Target, an N-acetylglutamate synthase-like GNAT family acetyltransferase from Actinomycetes: MDDEGDTAAVNEIILRAAEPGEADALTALTRRSKAYWGYPQAMLDRWAEMLTISSATIRDGRVVVAERDGVLAGYYHISGEPPHGELADLFLEPEVIGTGLGRKLWEHAVESACSAGFHTLTLESDPHAEAFYLRMGAERVGEREVAPGRWLPILRATVNMPAS

Starting design, an 83-residue minibinder: MSVYEISDEILERFEEGEISLEEITDEDFEGLSLEELERNLEFISLMQEAWIYFGEDDPEMREFFKKVQEILQRLIEEKKKER

Co-folded model of the target and the binder:
């Protein structure tokens, strides 16, 4: 309650490990988040398998959800094993966009990765998101052509070097 | 060199409080070619989109993006008339 006042009376945000029973809900959240960027429904249907997060992934992996007032609002997924992993997913429900939750998820992912022994996280960024990751200290280390004339940046964040 | 240098630097200085909205003018983009102006407009528009997704909605930042986009759009139109 003694926050700086950048956030007036805001809803409660809780970050926690995902439960395997939440796989269908997180898959649906992923599709809604992808739709926010303007991808057509037909394309999202073609990507259905790739946009699925399984209960096995949740059980065995590093998947963290954000709840806002008890409702799933976003999540991230770190894959791979230390010391070099991947930020495989970071998605938000459209209704929490503009609330700062995306930055909070990123910051939590970096801290979590550091605690787990990762030195770096690599990610293939949506072009709409690249500028954010660069501002957060990631660096562009490559690109991959995912379709003719369409390139995705490949970024790398160093997560084991505390600022202090 | 980098198509992002001018818009990115201005954004960083604005966020850090080193410059105000009034200090951002057409002169910040003086000397840029049409292609460079178009790339800066694309960059700042993509940055705005990322800011909206990941960050907090902030009226001052909305005005920043609006002003920079308006400057770049005007300069691009001026360059196109020179052709």
């Amino acid at each position: 309650m003694d926050d700086e006042g950048d956030t007036a009376a805001v809803n409660e945000i809780i970050l926690r490990a995902a439960e395997p029973g939440e796989a269908d809900a997180l898959t649906a959240l992923t599709r809604r988040s992808k739709a926010y960027w303007g991808y057509p429904q037909a394309m999202l249907d073609r990507w259905a398998e790739m946009l699925t997060i399984s209960s096995a992934t949740i059980r065995d992996g590093r998947v963290v959800v954000a709840e806002r007032d008890g409702v799933l609002a976003g999540y991230y997924h770190i894959s791979g094993e230390p010391p070099h992993g991947e930020l495989a997913d970071l998605f938000l429900e459209p209704e929490v966009i503009g609330t700062g939750l995306g930055r909070k998820l990123w910051e939590h992912a970096v801290e979590s990765a550091c605690s787990a022994g990762f030195h770096t996280l690599t990610l293939e960024s949506d072009p709409h998101a690249e500028a954010f990751y660069l501002r957060m200290g990631a660096e562009r280390v490559g690109e991959r052509e995912v379709a003719p004339g369409r390139w995705l940046p490949i970024l790398r964040a160093t997560v084991n070097m505390p600022a202090s | 060199m980098s198509v992002y240098e001018i818009s990115d630097e201005i954004l960083e200085r604005f966020e850090e409080g080193e410059i105000s909205l009034e200090e951002i003018t057409d002169e910040d983009f003086e000397g840029l070619s049409l292609e460079e102006l178009e790339r800066n407009l694309e960059f700042i528009s993509l940055m705005q989109e990322a800011w909206i997704y990941f960050g907090e909605d902030d009226p001052e930042m909305r005005e920043f993006f609006k002003k920079v986009q308006e400057i770049l759009q005007r300069l691009i139109e001026e360059k196109k008339k020179e052709r």

The target's site comprised a hydrophobic patch (Tyr36, Trp37, Leu92, Ile97), a glycine-rich stretch from Gly98 to Arg103, and a helix bearing His128, Phe132 and Arg135. The binder met it with two helices and a loop. All structures and outcomes here were computed, so experiments might tell a different story. Each step mutated the incumbent, the best design so far.

## Step 1: E15Q, E49D, Y53R

Predictions placed E15Q, E49D and Y53R far below the incumbent, with no reliable pose. Binder Tyr53, on helix 2, had filled the hydrophobic patch and hydrogen-bonded to target Ser33 and the Leu92 backbone. Arginine probably suited that greasy setting poorly, while Gln15 removed the charge that had paired with target Arg135.

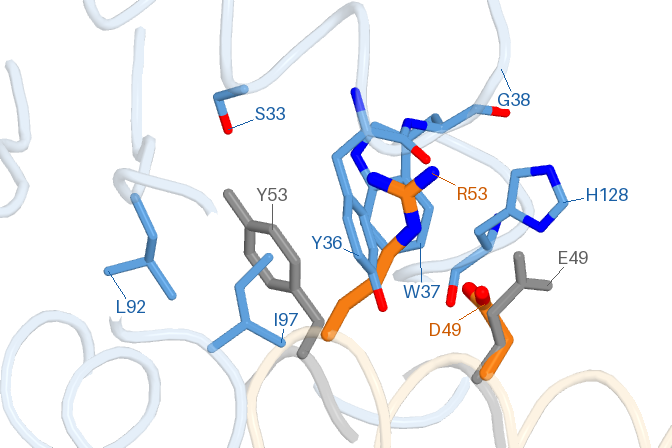
Y53R and E49D overlaid on the earlier pose near target Tyr36, Trp37 and His128, with old side chains gray, new ones orange and target residues blue. These views use one predicted model apiece and draw its polar contacts as dashes; the text goes by what most predictions agree on, which may be fewer bonds.

## Step 2: E15Y, Y53F, D57L

Under E15Y, Y53F and D57L, predicted affinity dropped steeply. No dependable pose emerged to explain why. The binder had given up both Glu15's charge and Tyr53's hydroxyl, and Leu57 may have disturbed a loop whose backbone had bonded to target Gly98.

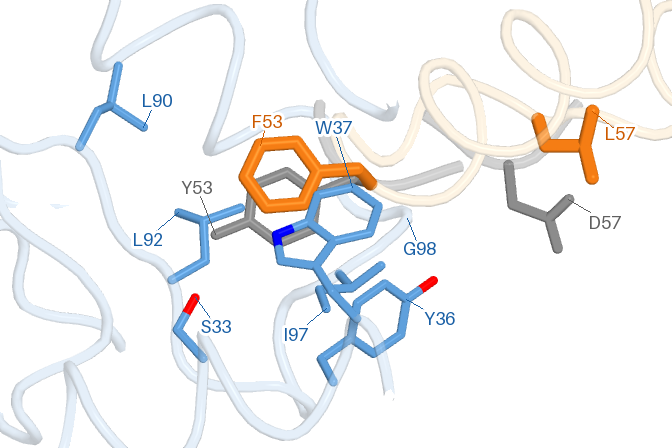
Y53F and D57L overlaid on the earlier pose near target Ser33, Leu92 and Gly98.

## Step 3: D8L, L11M, Y53F

When D8L, L11M and Y53F went into the binder, modelled affinity fell. Phe53 kept the hydrophobic packing but lost the hydrogen bonds to target Ser33 and Leu92, suggesting that the hydroxyl mattered. On helix 1, Leu8 leaned against target Arg135, while Met11 made no lasting contact.

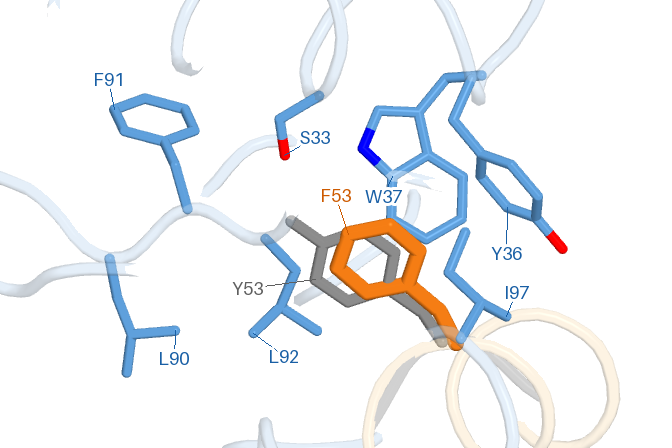
Y53F among target Ser33, Tyr36, Trp37 and Leu92.

## Step 4: D8W, F54W, E56Y

The D8W, F54W, E56Y variant was predicted to bind far less tightly than the incumbent, and its placement was uncertain. Binder Phe54 had nestled among target Gly102, Ala129, Phe132 and Tyr133, its backbone bonded to Gly102 and Arg103. Tryptophan may have been too large for that pocket.

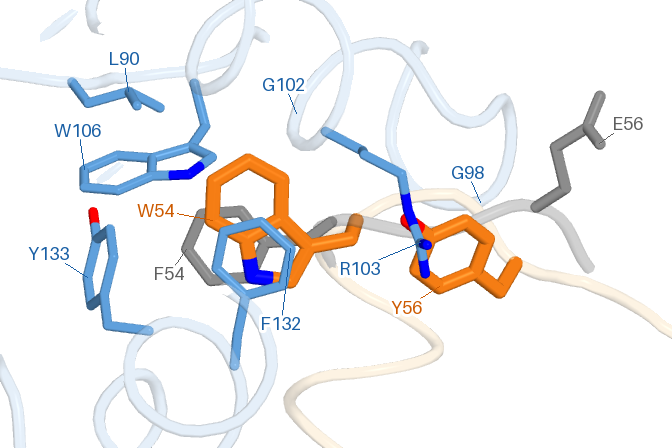
F54W and E56Y overlaid on the earlier pose near target Gly102, Phe132 and Tyr133.

## Step 5: L11F, E15R, E49R

Modelling put L11F, E15R and E49R below the incumbent. Binder Arg49 gained hydrogen bonds to target His128 and the Trp37 backbone. Arg15 lost the salt bridge to target Arg135, although binder Glu12 supplied another and Phe11 packed there. Adding positive charge near that arginine may have outweighed the new contacts.

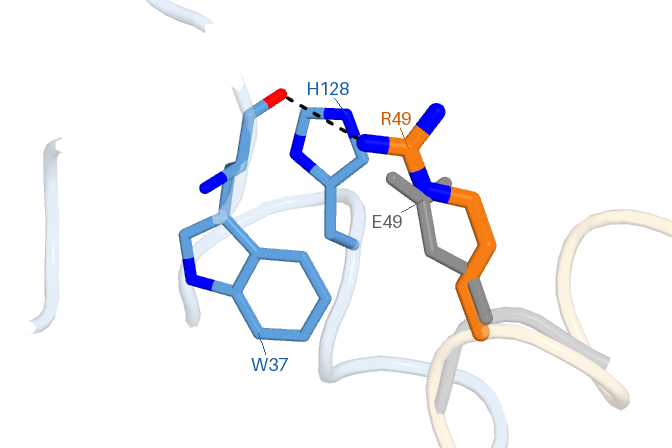
E49R beside target Trp37 and His128.

## Step 6: L11F, E12D, G55A

Under L11F, E12D and G55A, predicted affinity moved upward, and all three were carried forward. Phe11 rested against target Arg135, which leucine had only grazed, and Asp12 took over the salt bridge from binder Glu15. An aromatic ring and a carboxylate both suit arginine, perhaps offsetting Ala55's loss of backbone bonds to target Thr99 and Gly100.

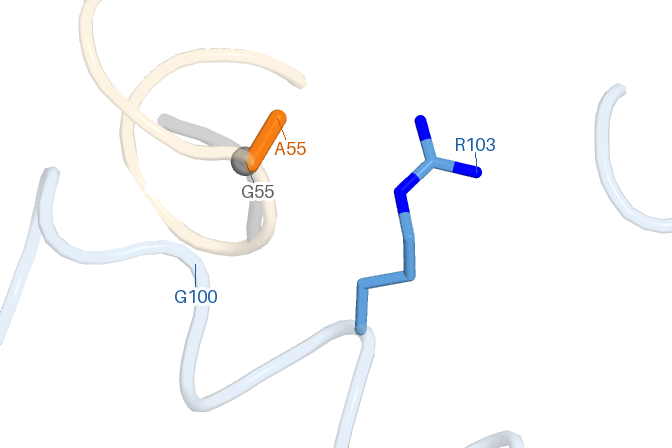
G55A beside target Gly100 and Arg103.

## Step 7: F54A, E56D, D57A

With F54A, E56D and D57A in the binder, computed affinity fell sharply, leaving no trustworthy pose. Alanine presumably left Phe54's pocket empty, while the other mutations altered the loop that had lain along target Gly98 and Thr99.

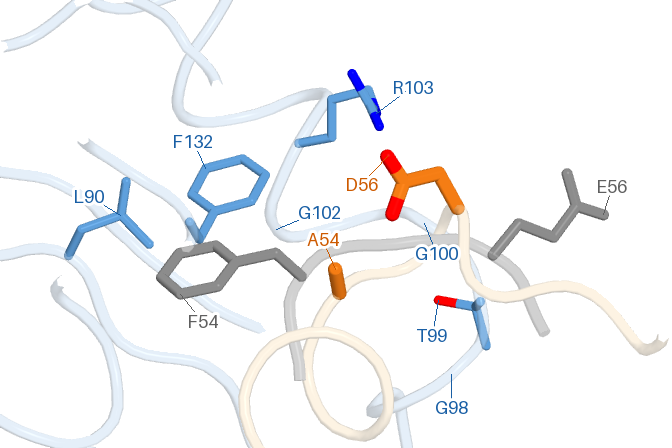
F54A and E56D overlaid on the earlier pose near target Thr99, Gly102 and Phe132.

## Step 8: D8N, E49R, A50G

The D8N, E49R, A50G variant was expected to bind less tightly than the incumbent. Binder Ala50 had fitted against target Ala129 and Phe132; glycine merely brushed the surface and may have loosened helix 2. Target Arg135 lost binder Asp8 and Phe11 as partners but regained Glu15. Arg49's packing against target Trp37 and His128 apparently did not compensate.

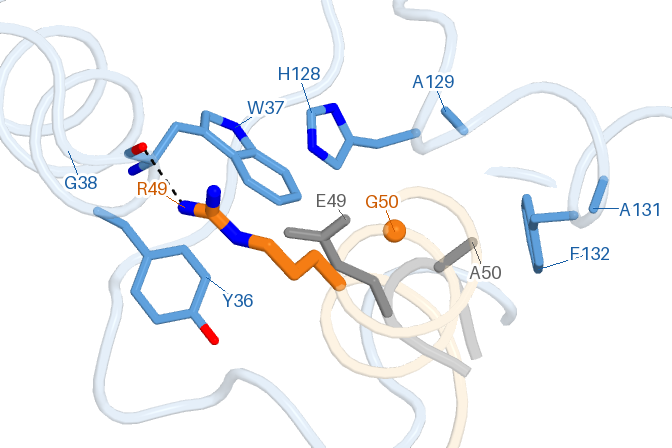
A50G and E49R near target Trp37, His128, Ala129 and Phe132.

## Step 9: E49I, I52H, A55E

Predictions ranked E49I, I52H and A55E above the incumbent, and all three were kept. Ile49 packed against target His128. His52 retained the backbone bond to target Gly98, adding a hydrogen bond to Tyr36 and contact with Ile97. In the binder's loop, Glu55 bonded to the target's Gly100 backbone and formed salt bridges with Arg103 and Arg135. Any of these could have contributed.

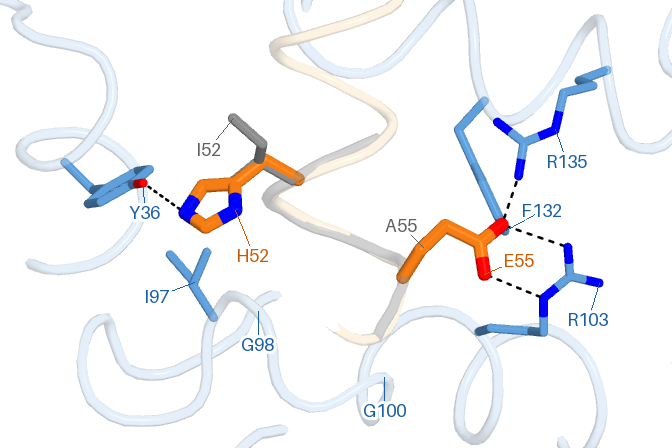
A55E and I52H near target Tyr36, Ile97, Arg103 and Arg135.

## Step 10: L41Y, H52N, E55M

Under L41Y, H52N and E55M, predicted affinity hardly moved, and the incumbent stayed. Binder position 41 remained outside the interface, and Asn52 kept only the backbone bond to target Gly98. Met55 lay against target Arg103 and Phe132, so nonpolar packing may have substituted for the lost salt bridges.

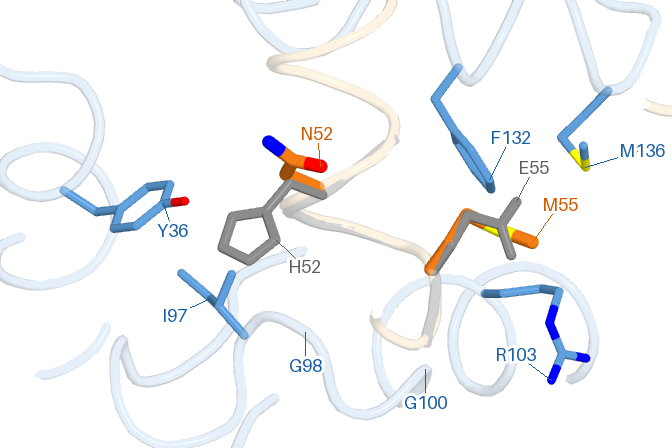
E55M and H52N near target Tyr36, Gly98, Arg103 and Phe132.

## Step 11: L46I, W51D, Y53M

Introducing L46I, W51D and Y53M lowered modelled affinity greatly. Met53 still touched target Tyr36, Trp37 and Ile97 but lost Ser33 and Leu92, and binder Phe54 lost target Leu90 and Tyr133. A flexible chain seemingly could not replace tyrosine. Binder Leu46 and Trp51 had been peripheral, though aspartate could also have destabilized helix 2.

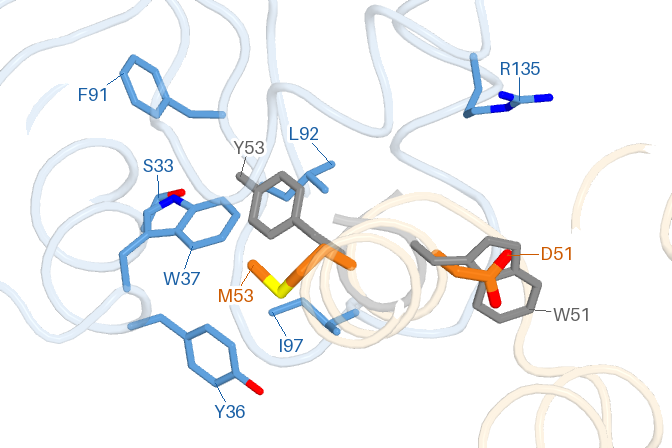
Y53M and W51D near target Ser33, Trp37, Leu92 and Arg135.

## Step 12: A50S, F54D, E55R

The A50S, F54D, E55R variant was predicted to bind much more weakly and could not be placed reliably. In the incumbent's pose, Asp54 would have buried a charge in a hydrophobic pocket, and Arg55 would have faced target Arg103 and Arg135. Both were plausible penalties.

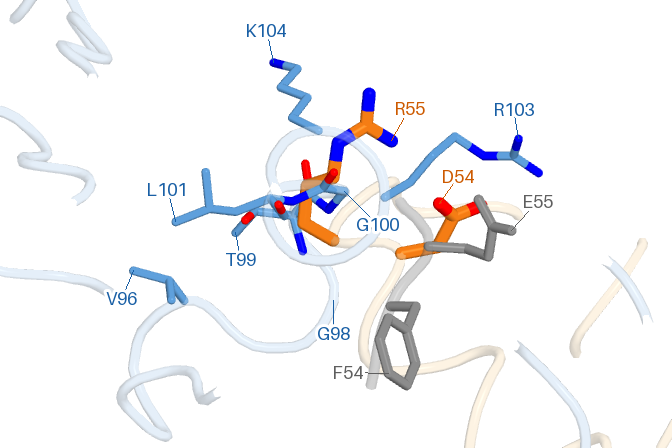
F54D and E55R overlaid on the earlier pose near target Gly98, Gly100 and Arg103.

## Step 13: F11L, A50L, E56M

Computation placed F11L, A50L and E56M far beneath the incumbent, without a convincing pose. Binder Ala50 had sat against target Ala129, Ala131 and Phe132, where leucine probably lacked room. The side chains that had packed against target Arg135 and Thr99 were also replaced.

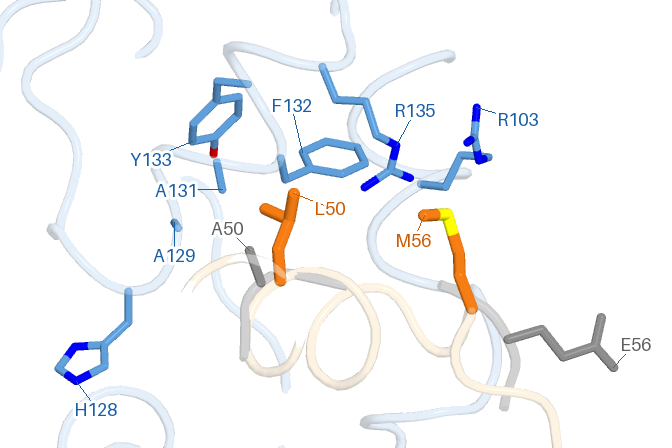
A50L and E56M overlaid on the earlier pose near target Arg103, Ala129 and Phe132.

## Step 14: I49L, A50V, F54V

Under I49L, A50V and F54V, expected affinity plunged. Val54 contacted target Arg103, Phe132 and Met136 but no longer reached Leu90, Gly102, Ala129 or Tyr133. Val50 exchanged target Ala129 for Trp37, and Leu49 turned from target His128 to Tyr36. All three stayed hydrophobic, which pointed to shape as the problem.

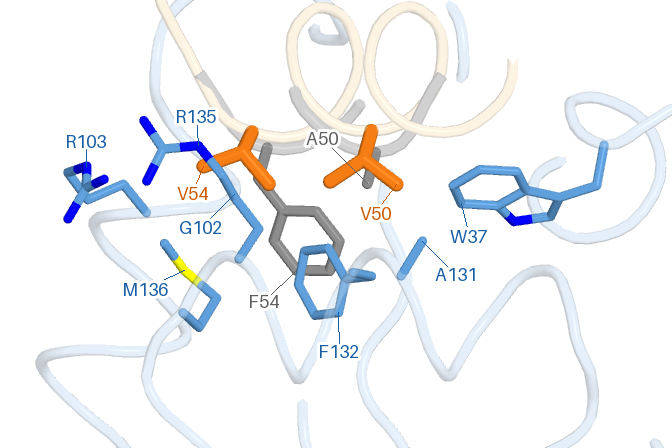
F54V and A50V near target Trp37, Arg103, Phe132 and Met136.

## Step 15: M47I, A50Y, D57N

When the binder took M47I, A50Y and D57N, predicted affinity fell heavily, and the pose was unresolved. Tyrosine likely overcrowded Ala50's small space. The other mutations may also have upset Met47's packing against target Ala131 and Asp57's backbone bond to target Gly98.

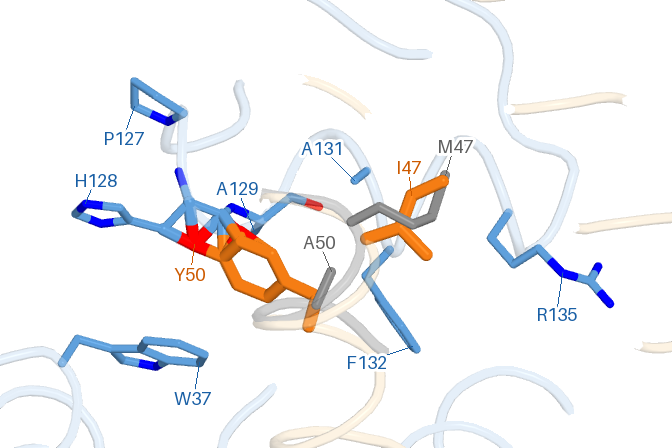
A50Y and M47I overlaid on the earlier pose near target Ala129, Ala131 and Phe132.

## Step 16: M47E, F54W, E55R

The M47E, F54W, E55R variant was modelled as binding far less tightly, with no credible pose. Tryptophan again may have overfilled Phe54's pocket. Glu47 would also have brought a charge beside target Ala131, and Arg55 risked repulsion from the target's arginines.

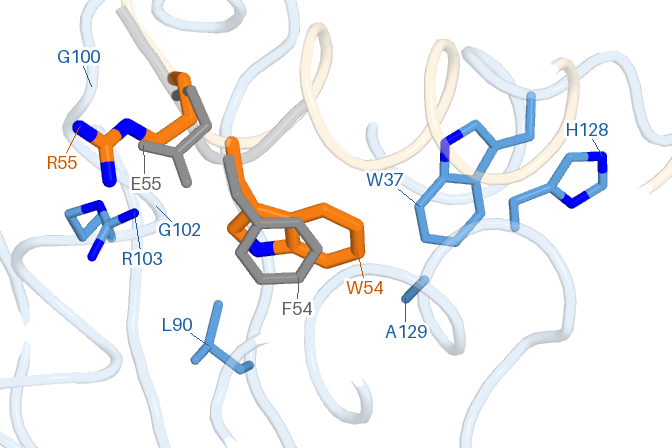
F54W and E55R overlaid on the earlier pose near target Leu90, Gly102 and Arg103.

## Step 17: E15R, L46I, E55Q

Predictions left E15R, L46I and E55Q far below the incumbent, with the pose in doubt. In the incumbent, Glu15 and Glu55 had both paired with target Arg135, while Leu46 made only glancing contact. Since Met55 had been tolerated, neutralizing Glu55 alone seemed an insufficient explanation; also reversing Glu15's charge may have been too much.

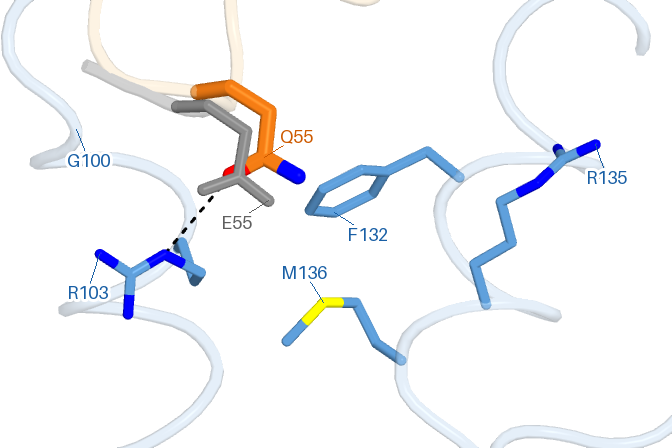
E55Q near target Gly100, Arg103 and Arg135.

## The final design

The best design came from step 9: MSVYEISDEIFDRFEEGEISLEEITDEDFEGLSLEELERNLEFISLMQIAWHYFEEDDPEMREFFKKVQEILQRLIEEKKKER

It carried L11F, E12D, E49I, I52H and G55E, was predicted to bind far better than the start, and had a confidently modelled interface.

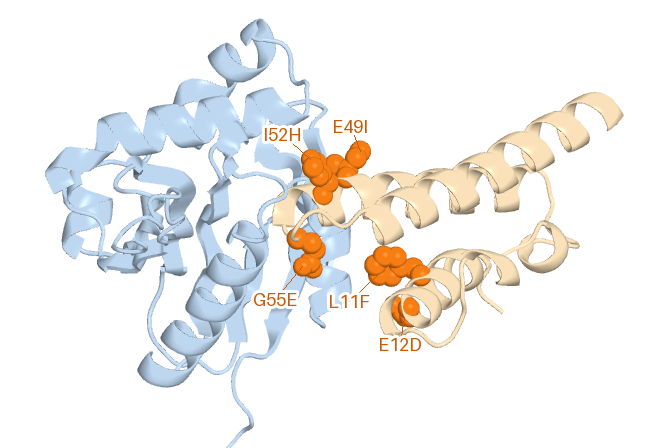
The final complex, with the target pale blue, the binder pale orange and side chains that differ from the start as orange spheres.

## What the predictions favored

Because mutations came in groups, these preferences were inferred. Binder positions 50, 53 and 54 appeared to carry the interface. The predictions favored a small alanine at 50, tyrosine at 53 for both ring packing and hydrogen bonds, and phenylalanine at 54 to fit the pocket beside target Phe132.

Around that core, they favored Ile49 against target His128, backbone bonds from binder positions 52 and 57 to target Gly98, and Phe11 with acidic helix 1 neighbors facing target Arg135. Histidine at 52 with glutamate at 55 did about as well as asparagine with methionine. The changes to avoid were arginine at binder positions 15, 49 or 55 and replacement of Ala50, Tyr53 or Phe54: every variant containing one was predicted to bind more weakly.